# Binding a mixed apolar and charged surface on an ABC transporter ATPase

A binder that covers hydrophobic side chains must also accommodate the charges beside them, since a charged group stripped of water is costly unless it finds a partner. The target here, an ABC transporter ATPase from Lishizhenia (possibly a single domain of it), poses this problem with methionine, phenylalanine and leucine side chains lying among basic and acidic ones.

Target sequence: MNQFKDFPEESRVWLYQSNRALSATEVNYVDEKLKAFTKEWAAHGKQLWATAAIVNPYFIAVVVDESITPPSGCSIDASVKFIKELGAELEVDFFTRMQLTVEEEGKLKQIPFHDLSTMEGVGDLLIYDTLIDSLKQLRGQWPLPVKESSLKQLVEN

The starting design, a 66-residue minibinder: MSGYNFNEEERKEAKEIVADILELHEKGGILMVKVFMRNVEKLPHLQTESHKKLYKFLLEEVEKLQ

Predicted starting complex, target first:
């Protein structure tokens, strides 16, 4: 996460989860496109203090210091449109909602969202929670065990 | 979609998310759906008036399952 080192902990984070692992070539391409986009990303004619990167093969993170220039609704729409167009180009869905990215033995994979209620020992499973929205959470709470995450209600029964 | 003025893109998205909600309800019950809806609420594209309308619609559909 060194690409975010100059951002305060309270910086806003948006996560976009891919429906598949991106290849190394695709990661490099997406990173290049994200940097070009954030250079010109503005709200009300003011440059946003923002960066974006692929943080692993399944996730784009967009980070904004809202204390300098808060994004507008139009600026958020522009970023969403950019990510949709990028996904269409690569035949990737960056807006997935029916699976979770998990880490087992240092490897990333995806499982169906509904498996959380039926898997044995799932409370200890490390997940990349999509509900985080701050750089503090991205640095210190990503990944987390399911039982310590926003999804803990699914495993308490 | 009674009472909502959705364009074609909004209608397609609404149908897809409702289908996802129904699948999750079948597989994991109402608790699974409620946890899922928190993720839907935070989706970046739900920051416009159009998408807030979609989210309100989806909450009404979830209410029918209870």

All structures are models, and every gain, loss or preservation of binding is assessed by computation rather than experiment. Each variant is made from, and compared with, the running best, initially the starting design.

## The two helices and the adjoining loop

The first variant changes the binder's isoleucine 17 to aspartate, leucine 24 to tryptophan and histidine 45 to methionine, and it ranks far worse. Originally these residues rest against the target's Arg97, Met98 and Phe113, and Val80, respectively. The variant cannot be placed reliably on the target, so no replacement can be singled out.

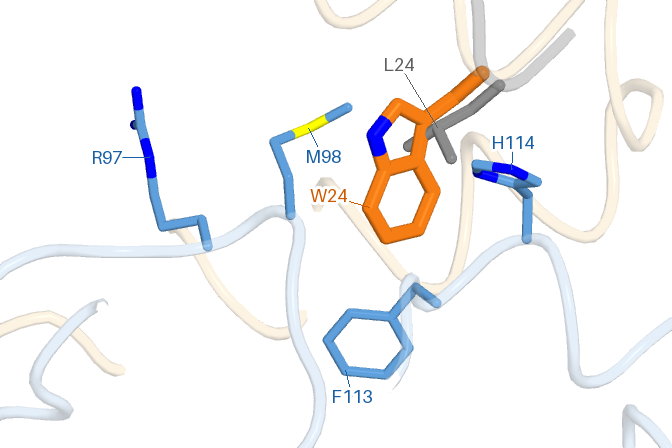
Leucine 24 to tryptophan near Arg97, Met98, Phe113 and His114, with the old side chain gray, the new one orange and target residues blue. Here and below, any dashes link polar atoms that lie close in one sampled model; the text goes by what most predictions agree on, which may be fewer bonds.

Lysine 27 to glutamine, together with glutamine 47 to tryptophan, is expected to hurt. Binder Gln27 stays against the target's His114, but the loop tryptophan only grazes Ile76, where glutamine had packed. Polar links to the target's Thr130 and Asp133 also disappear.

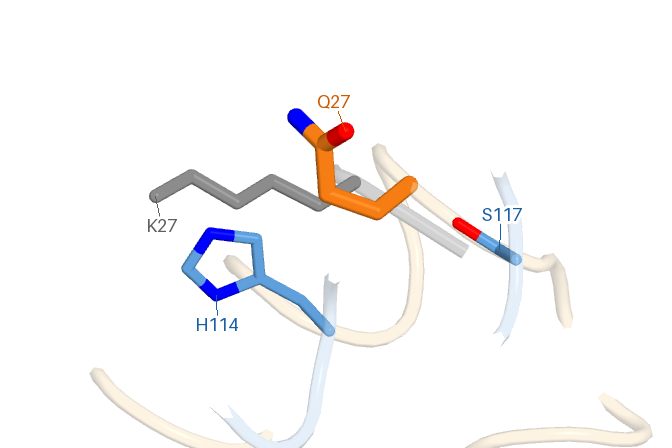
Lysine 27 to glutamine, with the target's His114 and Ser117.

The modelled interface deteriorates when aspartate 20 to asparagine, lysine 27 to aspartate and glutamine 47 to histidine are combined. Binder His47 preserves the contact with target Ile76. In the first helix, however, neutral Asn20 gives up a salt bridge to the target's Arg97, and short Asp27 scarcely reaches His114. Either loss could matter.

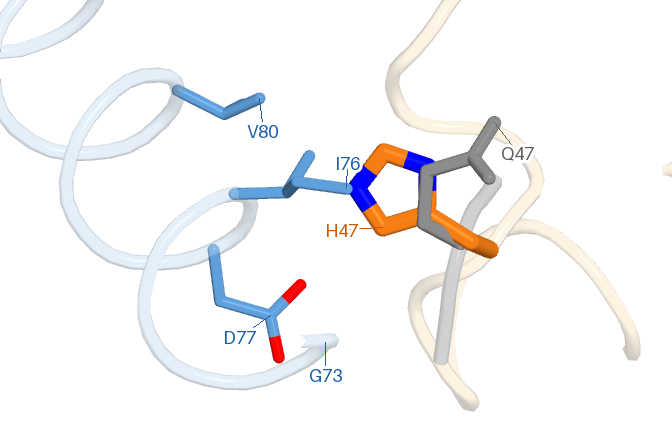
Glutamine 47 to histidine, with the target's Gly73, Ile76, Asp77 and Val80.

A variant carrying leucine 24 to proline and leucine 31 to glutamate ranks much worse. Both helical leucines had met the target, the first at Met98 and Phe113 and the second at Gln153, and no dependable binding mode remains. Proline may disrupt the first helix, although the added charge could also contribute.

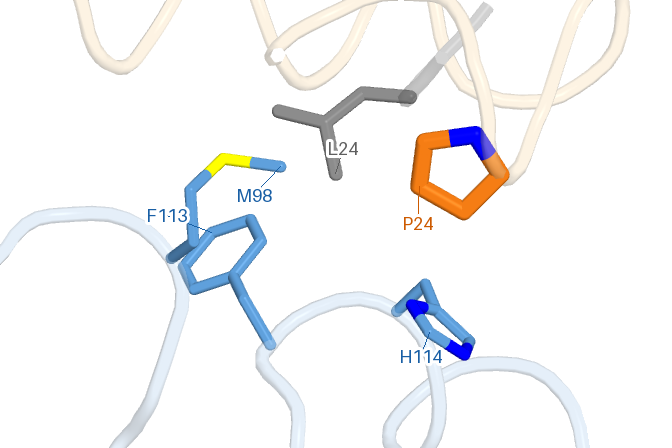
Leucine 24 to proline, superimposed on the earlier design's pose near the target's Met98, Phe113 and His114.

Glutamate 16 to tyrosine, leucine 24 to aspartate and phenylalanine 36 to methionine are together computed to be strongly unfavorable. Binder Glu16 was peripheral, whereas Leu24 and Phe36 jointly covered the target's Met98 and Phe113. The variant's placement is uncertain, but an acid would plausibly suit this apolar patch poorly.

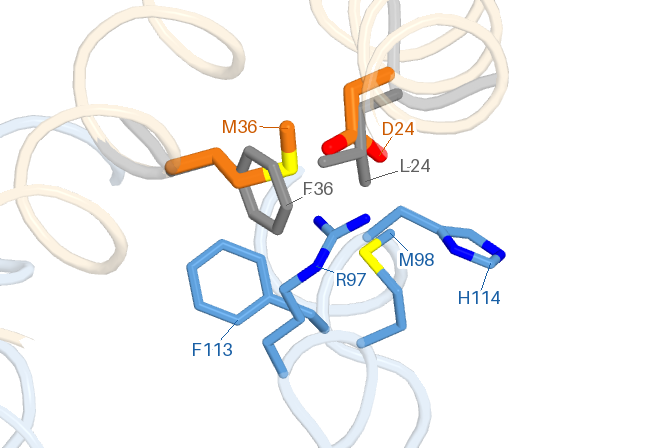
Phenylalanine 36 to methionine and leucine 24 to aspartate, with the target's Arg97, Met98, Phe113 and His114.

With isoleucine 17 to leucine and aspartate 20 to glutamate, predicted binding is essentially unchanged. The leucine still lies against the target's Arg97, and the longer acid retains both the salt bridge to it and the contact with Met98. The starting design remains the running best.

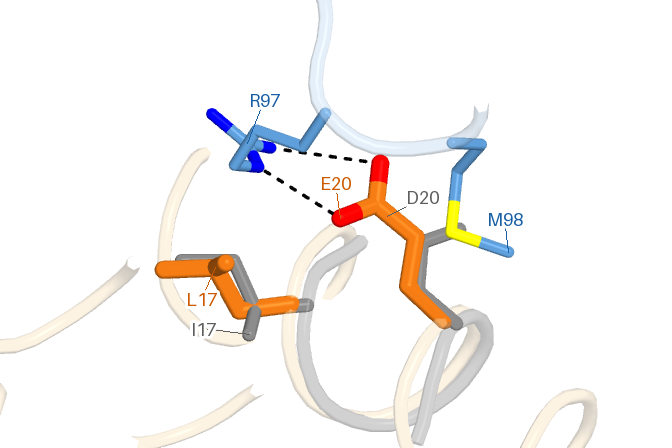
Aspartate 20 to glutamate and isoleucine 17 to leucine, with the target's Arg97 and Met98.

## The loop and the residues facing Arg97 and Leu131

Changing leucine 46 to proline gives a design predicted to bind more tightly, which becomes the running best. The leucine had no consistent partner, whereas proline sits on the target's Val80 and Lys81. Binder Pro44 also reaches Val80, although Lys42 loses its salt bridge to target Asp133. Proline restricts the backbone and may hold the loop in a shape that fits this target helix.

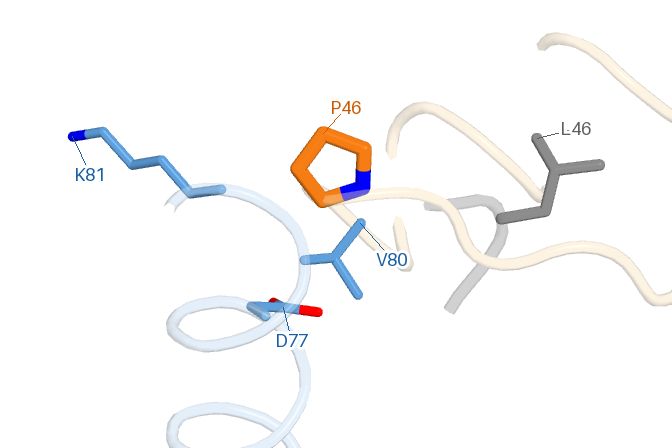
Leucine 46 to proline near the target's Asp77, Val80 and Lys81, with the old binder superimposed on the new pose.

Aspartate 20 to glutamine, paired with proline 44 to phenylalanine, ranks worse. Glutamine offers the target's Arg97 a hydrogen bond in place of the salt bridge. The phenylalanine abandons proline's contacts with target Tyr16 and Val80, and binder Pro46 leaves Val80 too, so both regions are affected.

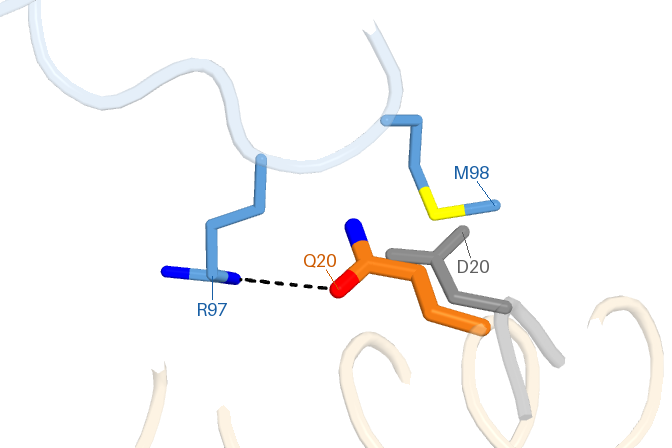
Aspartate 20 to glutamine, with the target's Arg97 and Met98.

Asparagine 39 to leucine, in the second helix, leaves the ranking about level and is not retained. Leucine keeps the contact with the target's Leu131 and adds Phe113, but the binder's loop loses contacts with Tyr16 and Val80. These shifts may offset one another.

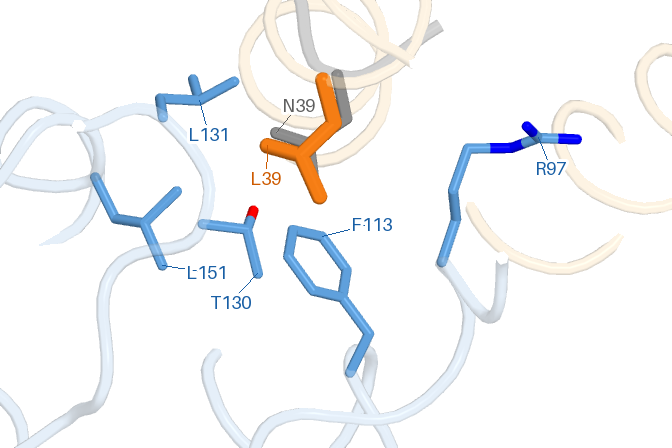
Asparagine 39 to leucine, with the target's Arg97, Phe113, Thr130, Leu131 and Leu151.

The combination of arginine 38 to isoleucine, lysine 42 to methionine and glutamine 47 to arginine is predicted to bind more weakly. Methionine settles on the target's Leu131, but isoleucine cannot reproduce arginine's hydrogen bonds to the Ser150 backbone and Gln153. Binder Arg47 stays marginal, and Lys27 loses hydrogen bonds to target His114 and Ser117. The individual contributions cannot be separated.

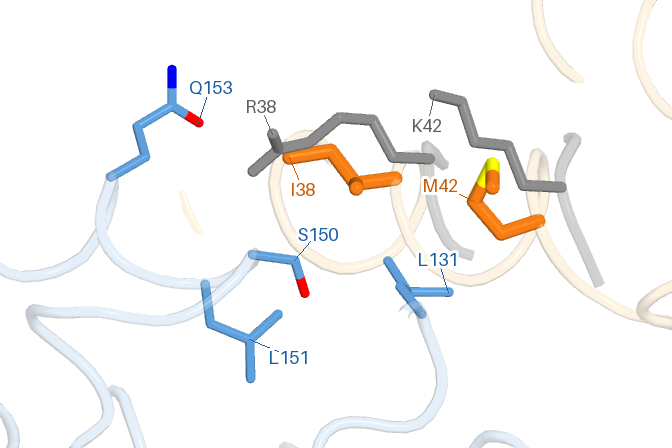
Arginine 38 to isoleucine and lysine 42 to methionine, with the target's Leu131, Ser150, Leu151 and Gln153.

On its own, aspartate 20 to proline is computed to be unfavorable. Contact with the target's Met98 survives, but Arg97 loses both the salt bridge and the packing of binder Ile17. The cause may be the missing charge, distortion of the helix, or both.

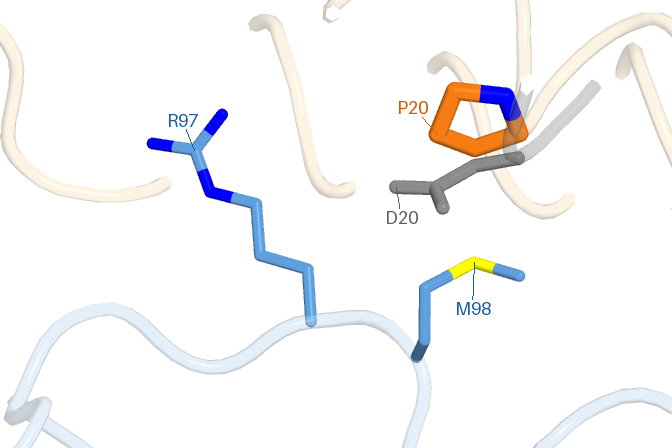
Aspartate 20 to proline, with the target's Arg97 and Met98.

Aspartate 20 to phenylalanine with lysine 27 to valine is also expected to hurt. The ring reaches the target's Met98 and Phe113, while valine only brushes His114 and Ser117, to which lysine had hydrogen-bonded. Binder Glu13 now pairs with target Arg97, apparently without making up for the losses.

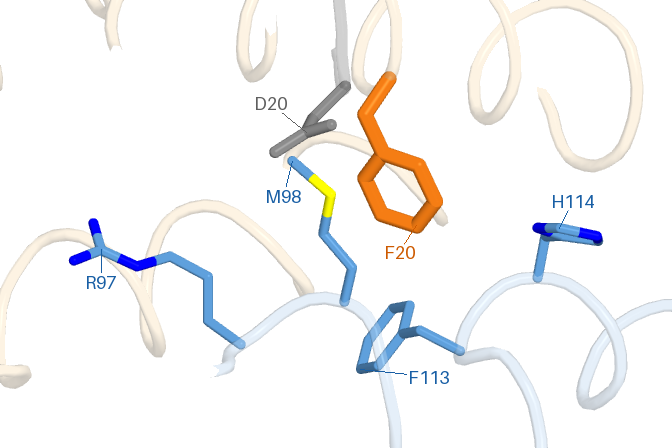
Aspartate 20 to phenylalanine, with the target's Arg97, Met98, Phe113 and His114.

With leucine 43 to methionine and glutamine 47 to asparagine, the modelled interface improves, and both replacements enter the running best. Binder residue 43 moves from the target's Leu131 to Phe95 and Arg97, while Lys42 takes up contact with Leu131. Residue 47 remains at the fringe of target Asp77. Flexible methionine is thus the likelier contributor, though it is not tested alone.

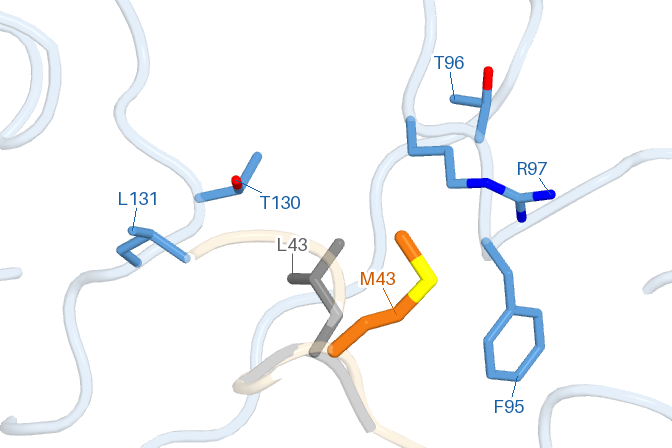
Leucine 43 to methionine, with the target's Phe95, Thr96, Arg97, Thr130 and Leu131.

## The second helix

Arginine 38 to lysine is computed to be roughly neutral and is not carried forward. A hydrogen bond to the target's Ser150 backbone gives way to packing against Leu131, suggesting that this bond is dispensable.

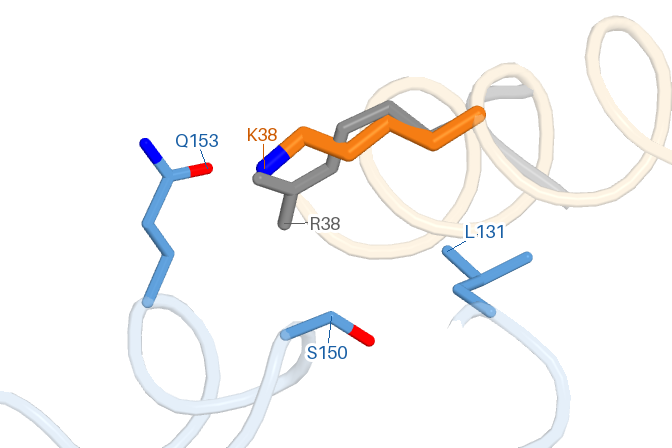
Arginine 38 to lysine, with the target's Leu131, Ser150 and Gln153.

Phenylalanine 36 to arginine is predicted to bind far more weakly. The ring had covered the target's Arg97, Met98 and Phe113. Arginine keeps only the first contact and puts a positive charge next to another, while binder Asp20 loses its salt bridge. Repulsion and lost hydrophobic burial probably act together.

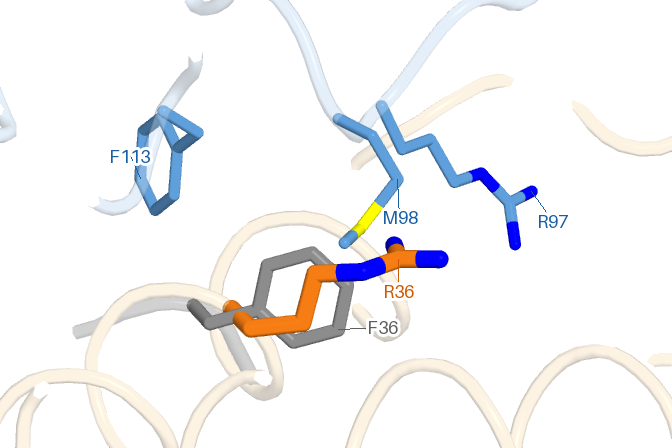
Phenylalanine 36 to arginine, with the target's Arg97, Met98 and Phe113.

## Around the target helix bearing Asp77 and Lys84

Isoleucine 17 to phenylalanine, arginine 38 to isoleucine and threonine 48 to arginine are together expected to help, and all three join the running best. Threonine, in the third helix, already hydrogen-bonded to the target's Asp77. Arginine forms a salt bridge with it, packs along Gly73 and Asp77, and hydrogen-bonds to the Gly73 backbone. Binder Phe17 still rests on target Arg97, Ile38 makes little contact, and Met43 leaves Phe95 and Arg97. The new charge pair is a plausible source of the gain, but no variant isolates it.

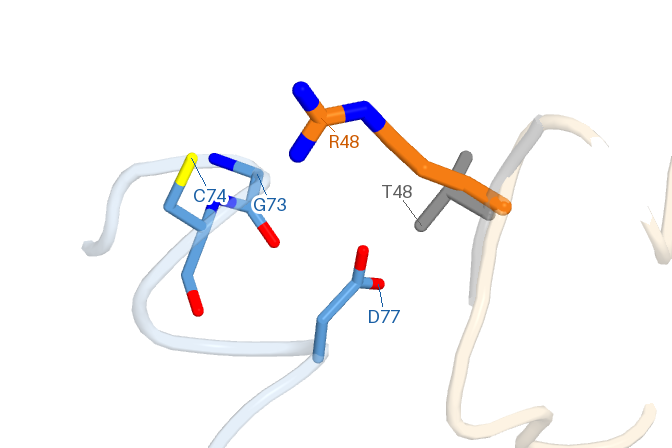
Threonine 48 to arginine, with the target's Gly73, Cys74 and Asp77.

Combining glutamate 23 to alanine, proline 46 to leucine and asparagine 47 to lysine makes the modelled interface deteriorate sharply. Alanine loses the contact with the target's Met98, lysine finds no lasting partner, and leucine only skims Val80 and Lys84. Binder Pro44 leaves Val80, and Arg48 loses part of its hold on Asp77. This fits the idea that Pro46 organizes the loop, though the other replacements may share responsibility.

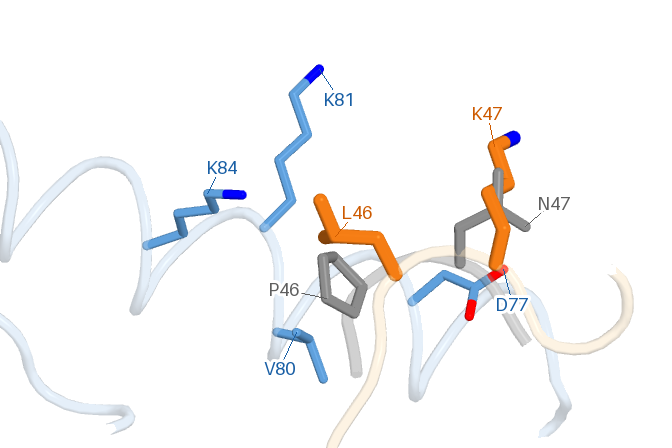
Proline 46 to leucine and asparagine 47 to lysine, with the target's Asp77, Val80, Lys81 and Lys84.

Glutamate 9 to aspartate makes no appreciable difference to predicted binding, and glutamate stays. The shorter side chain loses a salt bridge to the target's Lys84, which therefore appears to contribute little.

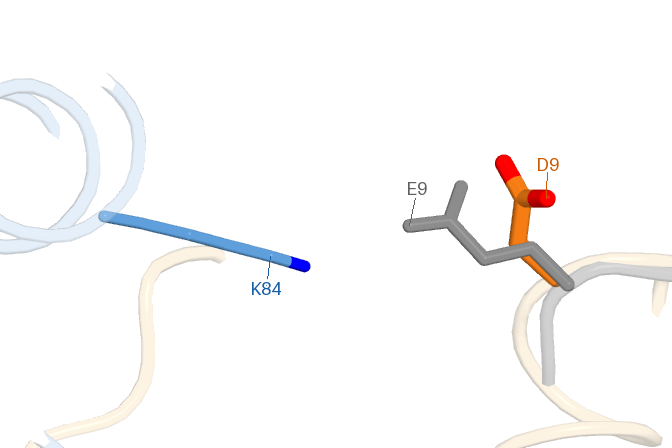
Glutamate 9 to aspartate, with the target's Lys84.

## What the target asks of a binder

The best design overall has a confidently modelled interface and ranks far better than the start. It carries the replacements Phe17, Ile38, Met43, Pro46, Asn47 and Arg48.

Its sequence: MSGYNFNEEERKEAKEFVADILELHEKGGILMVKVFMINVEKMPHPNRESHKKLYKFLLEEVEKLQ

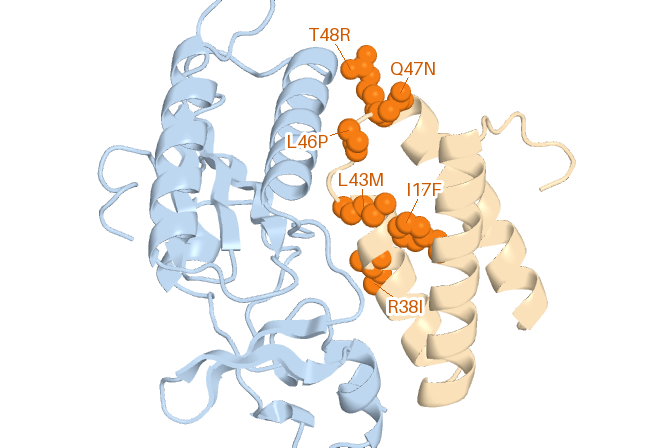
The whole final complex, with the target pale blue, the binder pale orange and side chains that differ from the start as orange spheres.

The predictions favor an apolar center, with binder Leu24 and Phe36 over the target's Met98 and Phe113. The evidence is firmest for Phe36, since Leu24 is only replaced alongside other residues. Binder Leu31, Met32 and Val35 extend this surface to target Leu154, although their individual importance is untested.

Around that center, the models favor an acid at binder position 20 and a hydrophobic side chain at 17, both against target Arg97, and a long side chain such as lysine at 27 to reach His114. On the target's Val80 helix they favor proline at binder position 46 and, with less direct support, proline at 44 and arginine at 48 facing Asp77. Binder positions 9, 38 and 39 appear more tolerant.

The predictions argue against a positive charge at binder position 36, removal of the acid at 20, proline at 20 or 24 within the first helix, and charged or much bulkier side chains in place of Leu24.